# A minibinder for a class I anticodon-binding domain

The binder covers two neighboring patches on an aminoacyl-tRNA synthetase class I anticodon-binding domain-containing protein from Alphaproteobacteria. One patch is largely hydrophobic, while the other mixes nonpolar and charged side chains. All structures here are models, and the effects on binding are computed estimates that no experiment has tested.

Target sequence: MRDNLATLAEAGDWWTVCTAPLAPQITAAEVTTAAADLLPAGDLSADIWGDWTKAVAAETGAKGRGLFMPLRLALTGREKGPEIAPMLAFMGRDRIQARLRGETA

Starting binder, 71 residues in three helices: SYEEYKREVYGGTPGERARRNRLYAQYFKEMRKADAEVRRNAPGGASEAEILRRIRARVDKLAIKYARLLA

Here is the predicted structure of the unmutated complex.
């Protein structure tokens, strides 16, 4: 049962996920390495998510769960949670790329 | 597709998923704003640890707000 205490813990955890060192969970290195290489230059607004993930799909052939779950697990260590796009600016480029490459950041 | 993935992973109605997604987006926007405000207003010479402690205080209040909205 999800109640206020569980929801409070979940909300607090996401700040930590974005701003503190995390050992990434790599389940599809070919997908996450491509994502690190293809991260668009410039502003990391939520708007880049569509084009970025399409580029990764085109590069790797991954789609659906096989594309999005490896990205989520590498970036957050969690199978569920908020959409990734709004988190990108808060994590920052270096942390995103390090996590996608399997490096604690 | 990304929408199919979200339906498979999260379930619920499209309206429920949309509401949840909007609330999380607002939450992250407010967290980023709090981070920036704390850093802008920090005393000169403040350590990163002191800055993060001040941000944590703001974030804990935001977490309570959004937990209630997401309940």

Binder helix 1 lies across the mixed patch, which includes target Trp49, Arg65, Phe68, Met69, Arg72 and Glu83. Helices 2 and 3 cover the hydrophobic patch around target Leu8, Trp14, Trp15, Met87 and Phe90. Each design is made from, and compared with, the best design so far.

## V9I

Predicted binding is essentially unchanged by V9I. On helix 1, isoleucine rests against target Met69 and Lys80 just as valine does, so the extra carbon finds no new partner. The starting design is kept.

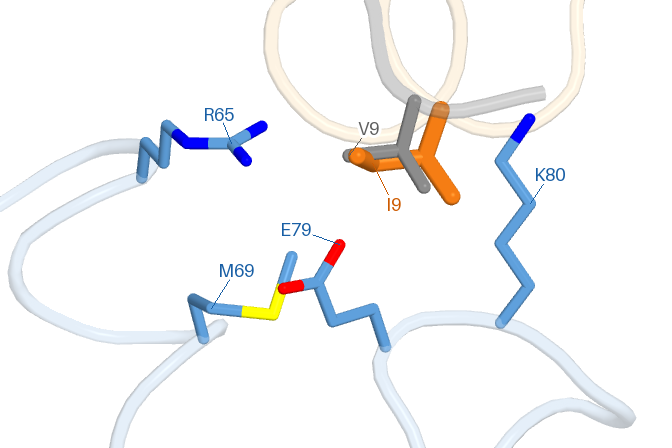
V9I, with the old side chain in gray, the new one in orange, and target Arg65, Met69, Glu79 and Lys80 in blue. Dashes in these pictures mark polar contacts in a single prediction; some don't hold up in repeat predictions, and the text doesn't count them.

## K29T

K29T scores about level with the starting design. Neither lysine nor threonine makes a lasting target contact from this helix 2 position, which may be why removing the charge matters little.

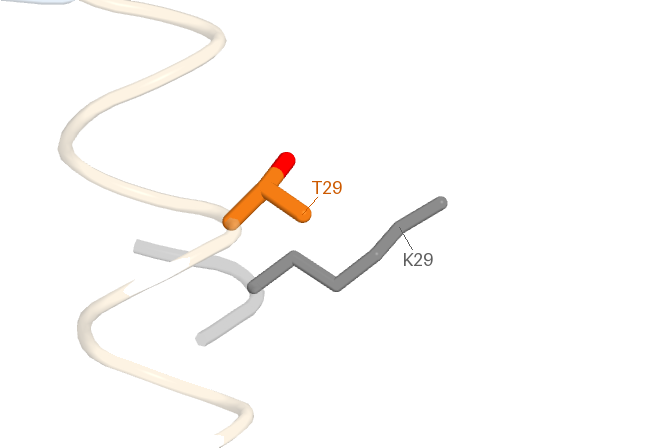
K29T, with no target residue near enough to be drawn.

## I64F

The helix 3 mutation I64F is predicted to be harmless, with no gain. Both side chains meet target Leu8, which appears to accept a branched or an aromatic partner equally well.

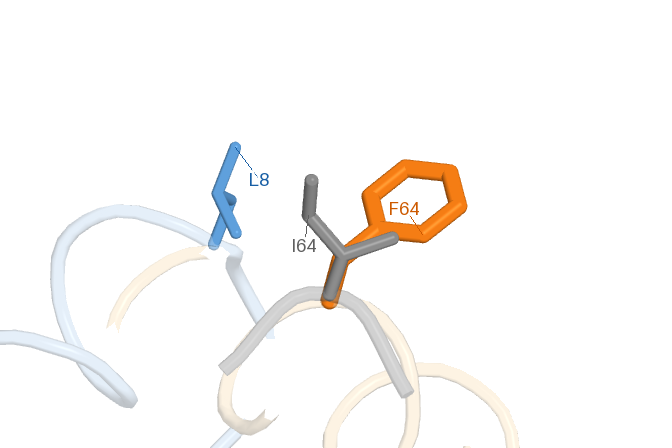
I64F beside target Leu8.

## L52F

The calculation is indifferent to L52F. Phenylalanine takes over leucine's contact with target Trp15 from helix 3, while binder Ala67 loses touch with target Thr7. Pairing two aromatic rings brings no evident advantage here.

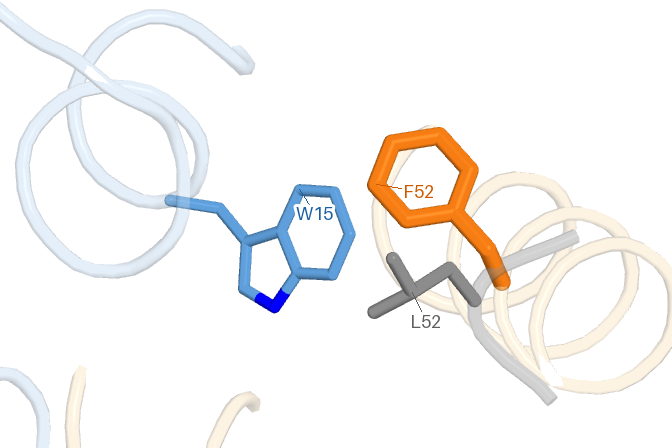
L52F next to target Trp15.

## L70R

L70R scores below the starting design. Leu70, at the end of helix 3, only grazes target Thr7, yet with arginine the binder cannot be placed reliably. A charge may be unwelcome near the hydrophobic patch, but so faint a contact does not explain the loss.

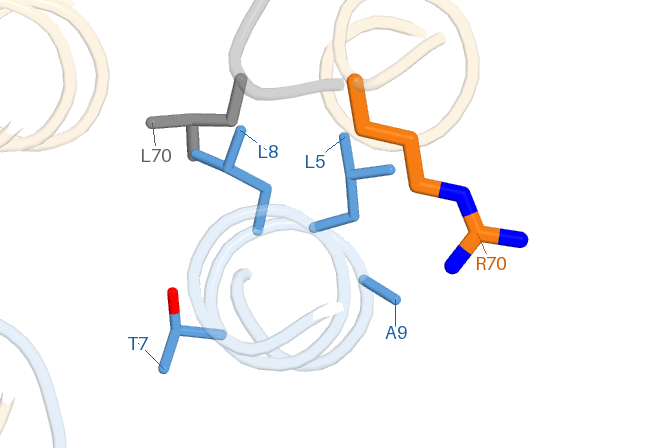
L70R with target Leu5, Thr7, Leu8 and Ala9.

## V9A

With V9A, predicted binding stays about the same. Alanine gives up valine's contacts with target Met69 and Lys80, instead touching Arg72 and forming a backbone-to-backbone hydrogen bond with Gly81. The binder shifts: its Glu8 gains a salt bridge to target Arg65, while its Lys6 loses one to target Glu83. These and other exchanges appear to cancel.

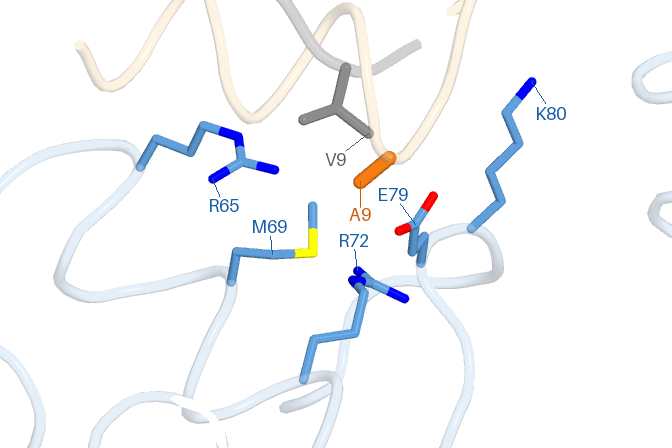
V9A among target Arg65, Met69, Arg72, Glu79 and Lys80.

## Y2M

Y2M is computed to be neutral. Near the start of helix 1, tyrosine touches target Trp49, Phe68 and Glu83, whereas methionine keeps only Phe68. New contacts may compensate, including a salt bridge from binder Glu8 to target Arg65 and a hydrogen bond from binder Tyr10 to target Glu83.

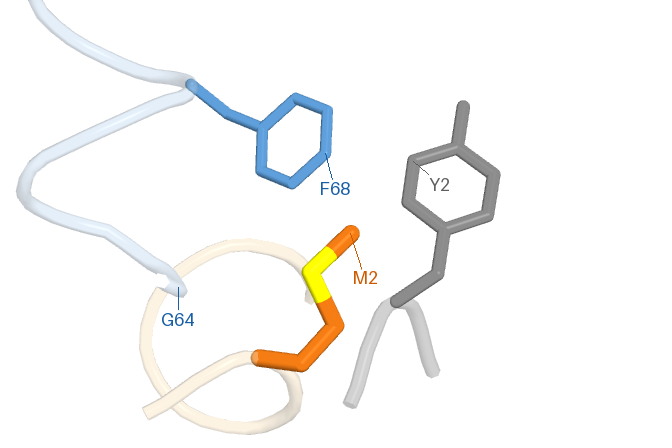
Y2M near target Gly64 and Phe68, with the old binder overlaid on the new pose.

## M31F

The calculation disfavors M31F. Met31 on helix 2 lies against target Trp15, and with phenylalanine no dependable binding arrangement emerges. A rigid ring may not fit where flexible methionine can bend around the tryptophan.

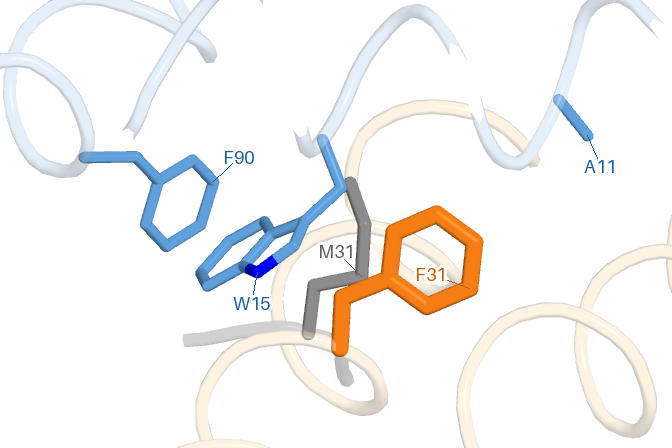
M31F with target Ala11, Trp15 and Phe90.

## R20T, M31Y and V59I

Together, R20T, M31Y and V59I score far below the starting design. Binder Arg20 has no persistent target contact, while Met31 and Val59 both touch target Trp15. The mutant's placement is uncertain. Crowding at the tryptophan would agree with M31F, although no single mutation can be blamed.

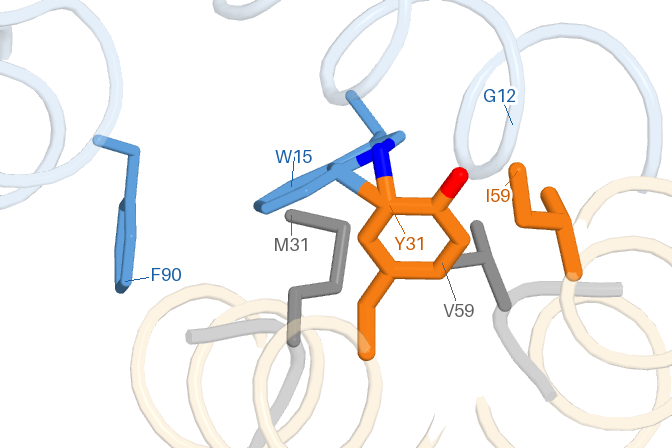
M31Y and V59I with target Gly12, Trp15 and Phe90.

## R56M

R56M leaves predicted binding about where it was. On helix 3, arginine's hydrogen bond to target Thr16 becomes a packing contact, while target Trp15 gains binder Phe28 and Arg32 as neighbors and loses Leu52. Threonine's hydroxyl and methyl groups may allow either kind of partner. The starting design remains the best design so far.

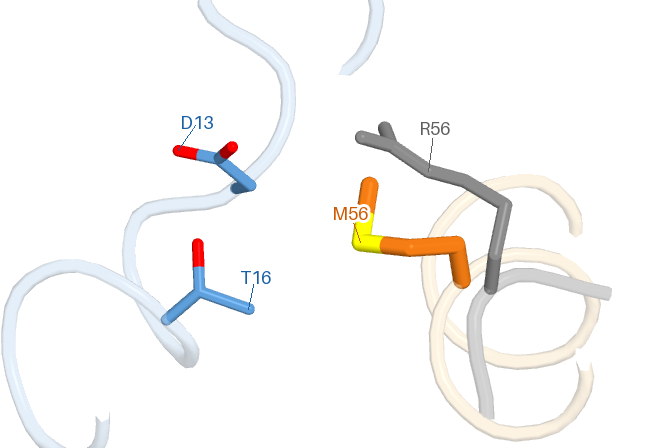
R56M near target Asp13 and Thr16, with the old binder overlaid on the new pose.

## Y2E, V9I and M31A

Predicted binding is improved by combining Y2E, V9I and M31A. Binder Glu2 keeps tyrosine's contact with target Phe68, no longer rests on Glu83, and hydrogen-bonds to Trp49, whose ring NH suits a carboxylate. Binder Ile9 retains target Met69 but not Lys80, and binder Ala31 still touches target Trp15. The binder also shifts, bringing its Glu8 into a salt bridge with target Arg65.

V9I alone is neutral, which hints that the new hydrogen bond or the smaller residue at position 31 matters more, but neither is isolated. All three mutations are carried forward.

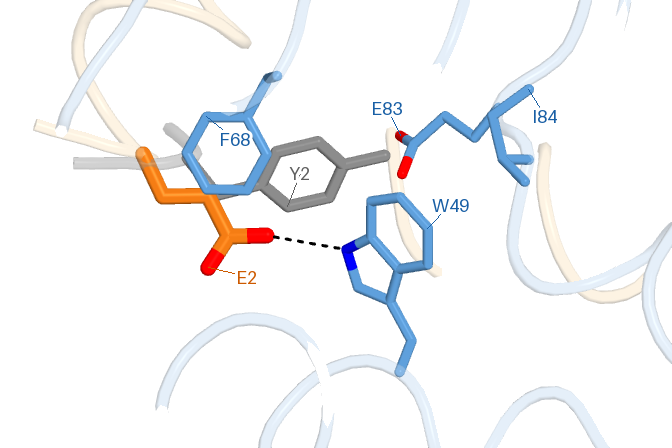
Y2E with target Trp49, Phe68, Glu83 and Ile84.

## E2L, I55V and V59W

The set E2L, I55V and V59W is computed to be highly unfavorable, and it yields no trustworthy pose. Leucine cannot reproduce the hydrogen bond from binder Glu2 to target Trp49. On helix 3, Ile55 only brushes target Trp15, but Val59 sits against both Gly12 and Trp15, where tryptophan may be too large. These effects cannot be separated here.

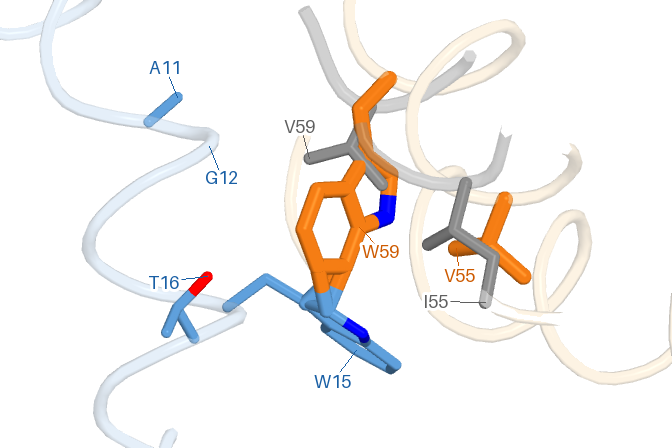
V59W and I55V with target Ala11, Gly12, Trp15 and Thr16.

## V59W

On its own, V59W reduces predicted binding. The new ring keeps target Trp15 but trades Gly12 for Phe90, and the binder moves so that its Phe28 loses contact with target Trp15. The added bulk seems to displace useful packing nearby, and Val59 stays.

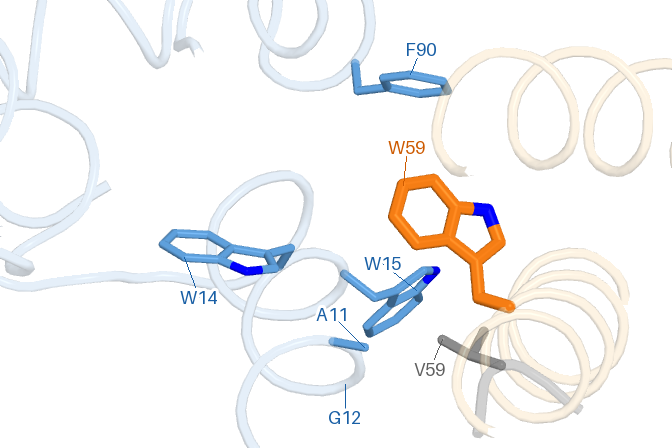
V59W among target Ala11, Gly12, Trp14, Trp15 and Phe90.

## E2F, F28L and A31H

A design with E2F, F28L and A31H is strongly disfavored by the calculation, and its position on the target is unresolved. E2F removes the group that hydrogen-bonds to target Trp49. F28L shrinks a helix 2 side chain that spans target Trp14, Trp15, Met87 and Phe90, and A31H puts a ring beside target Trp15. Any of these could contribute.

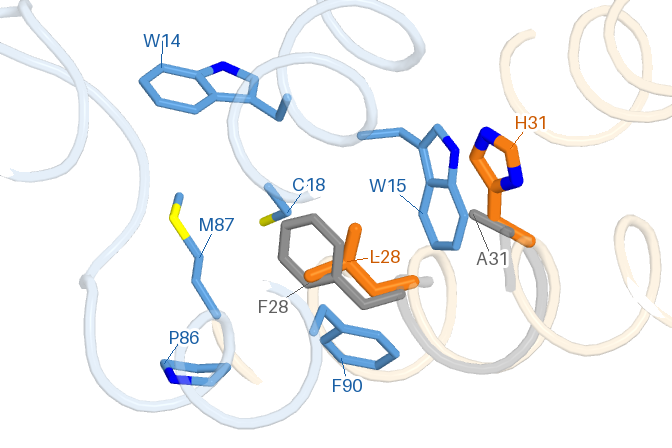
F28L and A31H with target Trp14, Trp15, Cys18, Pro86, Met87 and Phe90.

## K6Y

K6Y scores far above the best design so far and is carried forward. Lys6 on helix 1 lies against target Glu83 and forms a salt bridge with it; tyrosine keeps the packing without the charge pairing. A broad, rigid ring may cover this surface better, though the contacts alone do not account for so large a gain.

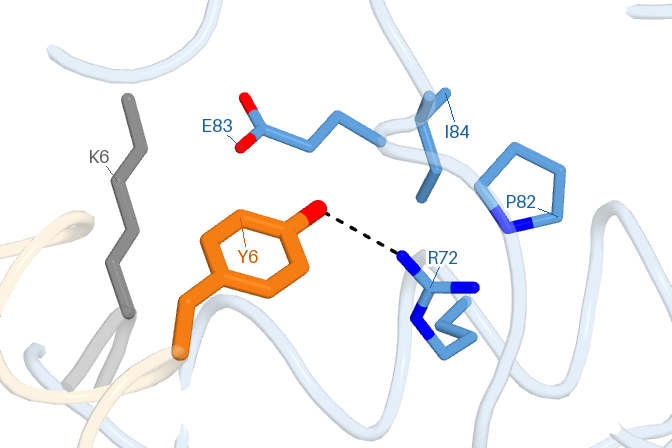
K6Y with target Arg72, Pro82, Glu83 and Ile84.

## Y24F

Y24F is predicted to be very harmful. Tyr24 on helix 2 touches target Gly81 and Pro82, whereas phenylalanine touches Leu8 and Pro82. Binder Phe28 also loses target Cys18, while binder Tyr27 gains a hydrogen bond to the backbone of target Gly12. The hydroxyl may help orient the ring beside the target loop, but it shows no hydrogen bond to the target, so the cause is uncertain. Tyr24 is retained.

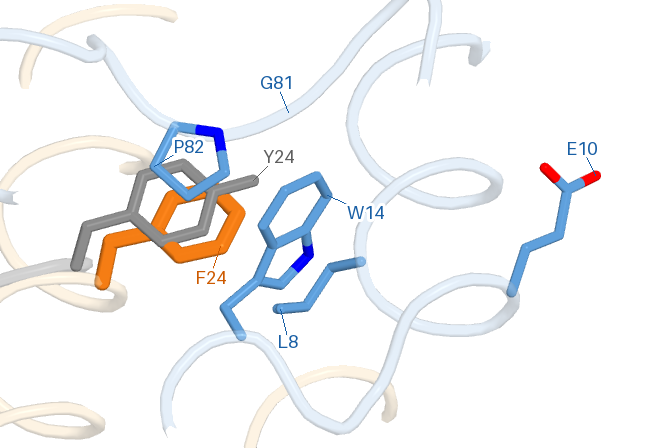
Y24F with target Leu8, Glu10, Trp14, Gly81 and Pro82.

## E2D

The calculation favors E2D, and it is kept. Binder Glu2 hydrogen-bonds to target Trp49 and touches Phe68, but it also lies near the like charge of target Glu83. The shorter aspartate keeps Phe68 and hydrogen-bonds to the backbone of target Gly64 instead. Relief of charge repulsion is a plausible reason for the gain.

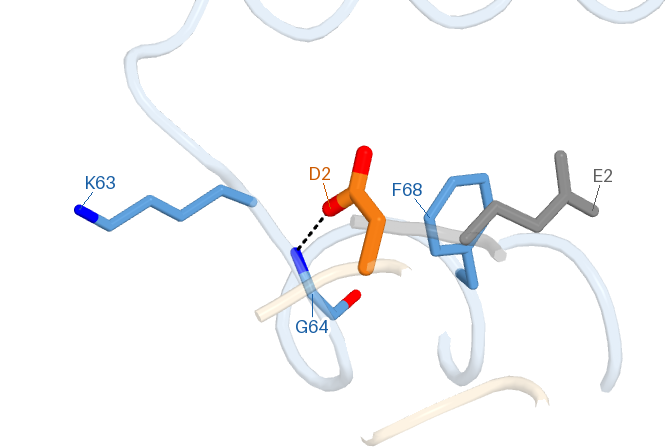
E2D near target Lys63, Gly64 and Phe68, with the old binder overlaid on the new pose.

## Y2D, K6Y, V9I and M31A together

The best design overall carries Y2D, K6Y, V9I and M31A. It scores far above the starting design, and its interface is modeled with confidence.

Final sequence: SDEEYYREIYGGTPGERARRNRLYAQYFKEARKADAEVRRNAPGGASEAEILRRIRARVDKLAIKYARLLA

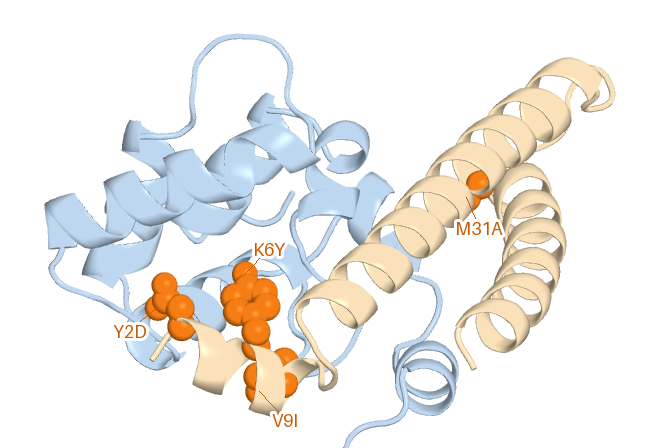
The whole final complex, with the target in pale blue, the binder in pale orange, and the side chains changed from the start as orange spheres.

## What this target wants from a binder

On the mixed patch, the predictions favor aspartate over glutamate at binder position 2 and tyrosine over lysine at position 6. In the final model, binder Tyr6 hydrogen-bonds to target Trp49 and rests on Phe68 and Glu83. Binder Tyr5 covers target Arg65, Phe68 and Met69, and binder Tyr10 hydrogen-bonds to target Arg72, though neither tyrosine is tested by mutation. Position 9 tolerates alanine, valine or isoleucine, while position 24, beside target Pro82, strongly prefers tyrosine to phenylalanine.

On the hydrophobic patch, binder Phe28 reaches target Trp14, Trp15, Cys18, Met87 and Phe90 and looks worth keeping, although its only replacement comes with other mutations. The favored designs meet target Trp15 with small nonpolar side chains, Ala31 and Val59. The predictions argue against rings at those two positions and against arginine at position 70, while the substitutions tried at binder positions 29, 52, 56 and 64 make little computed difference.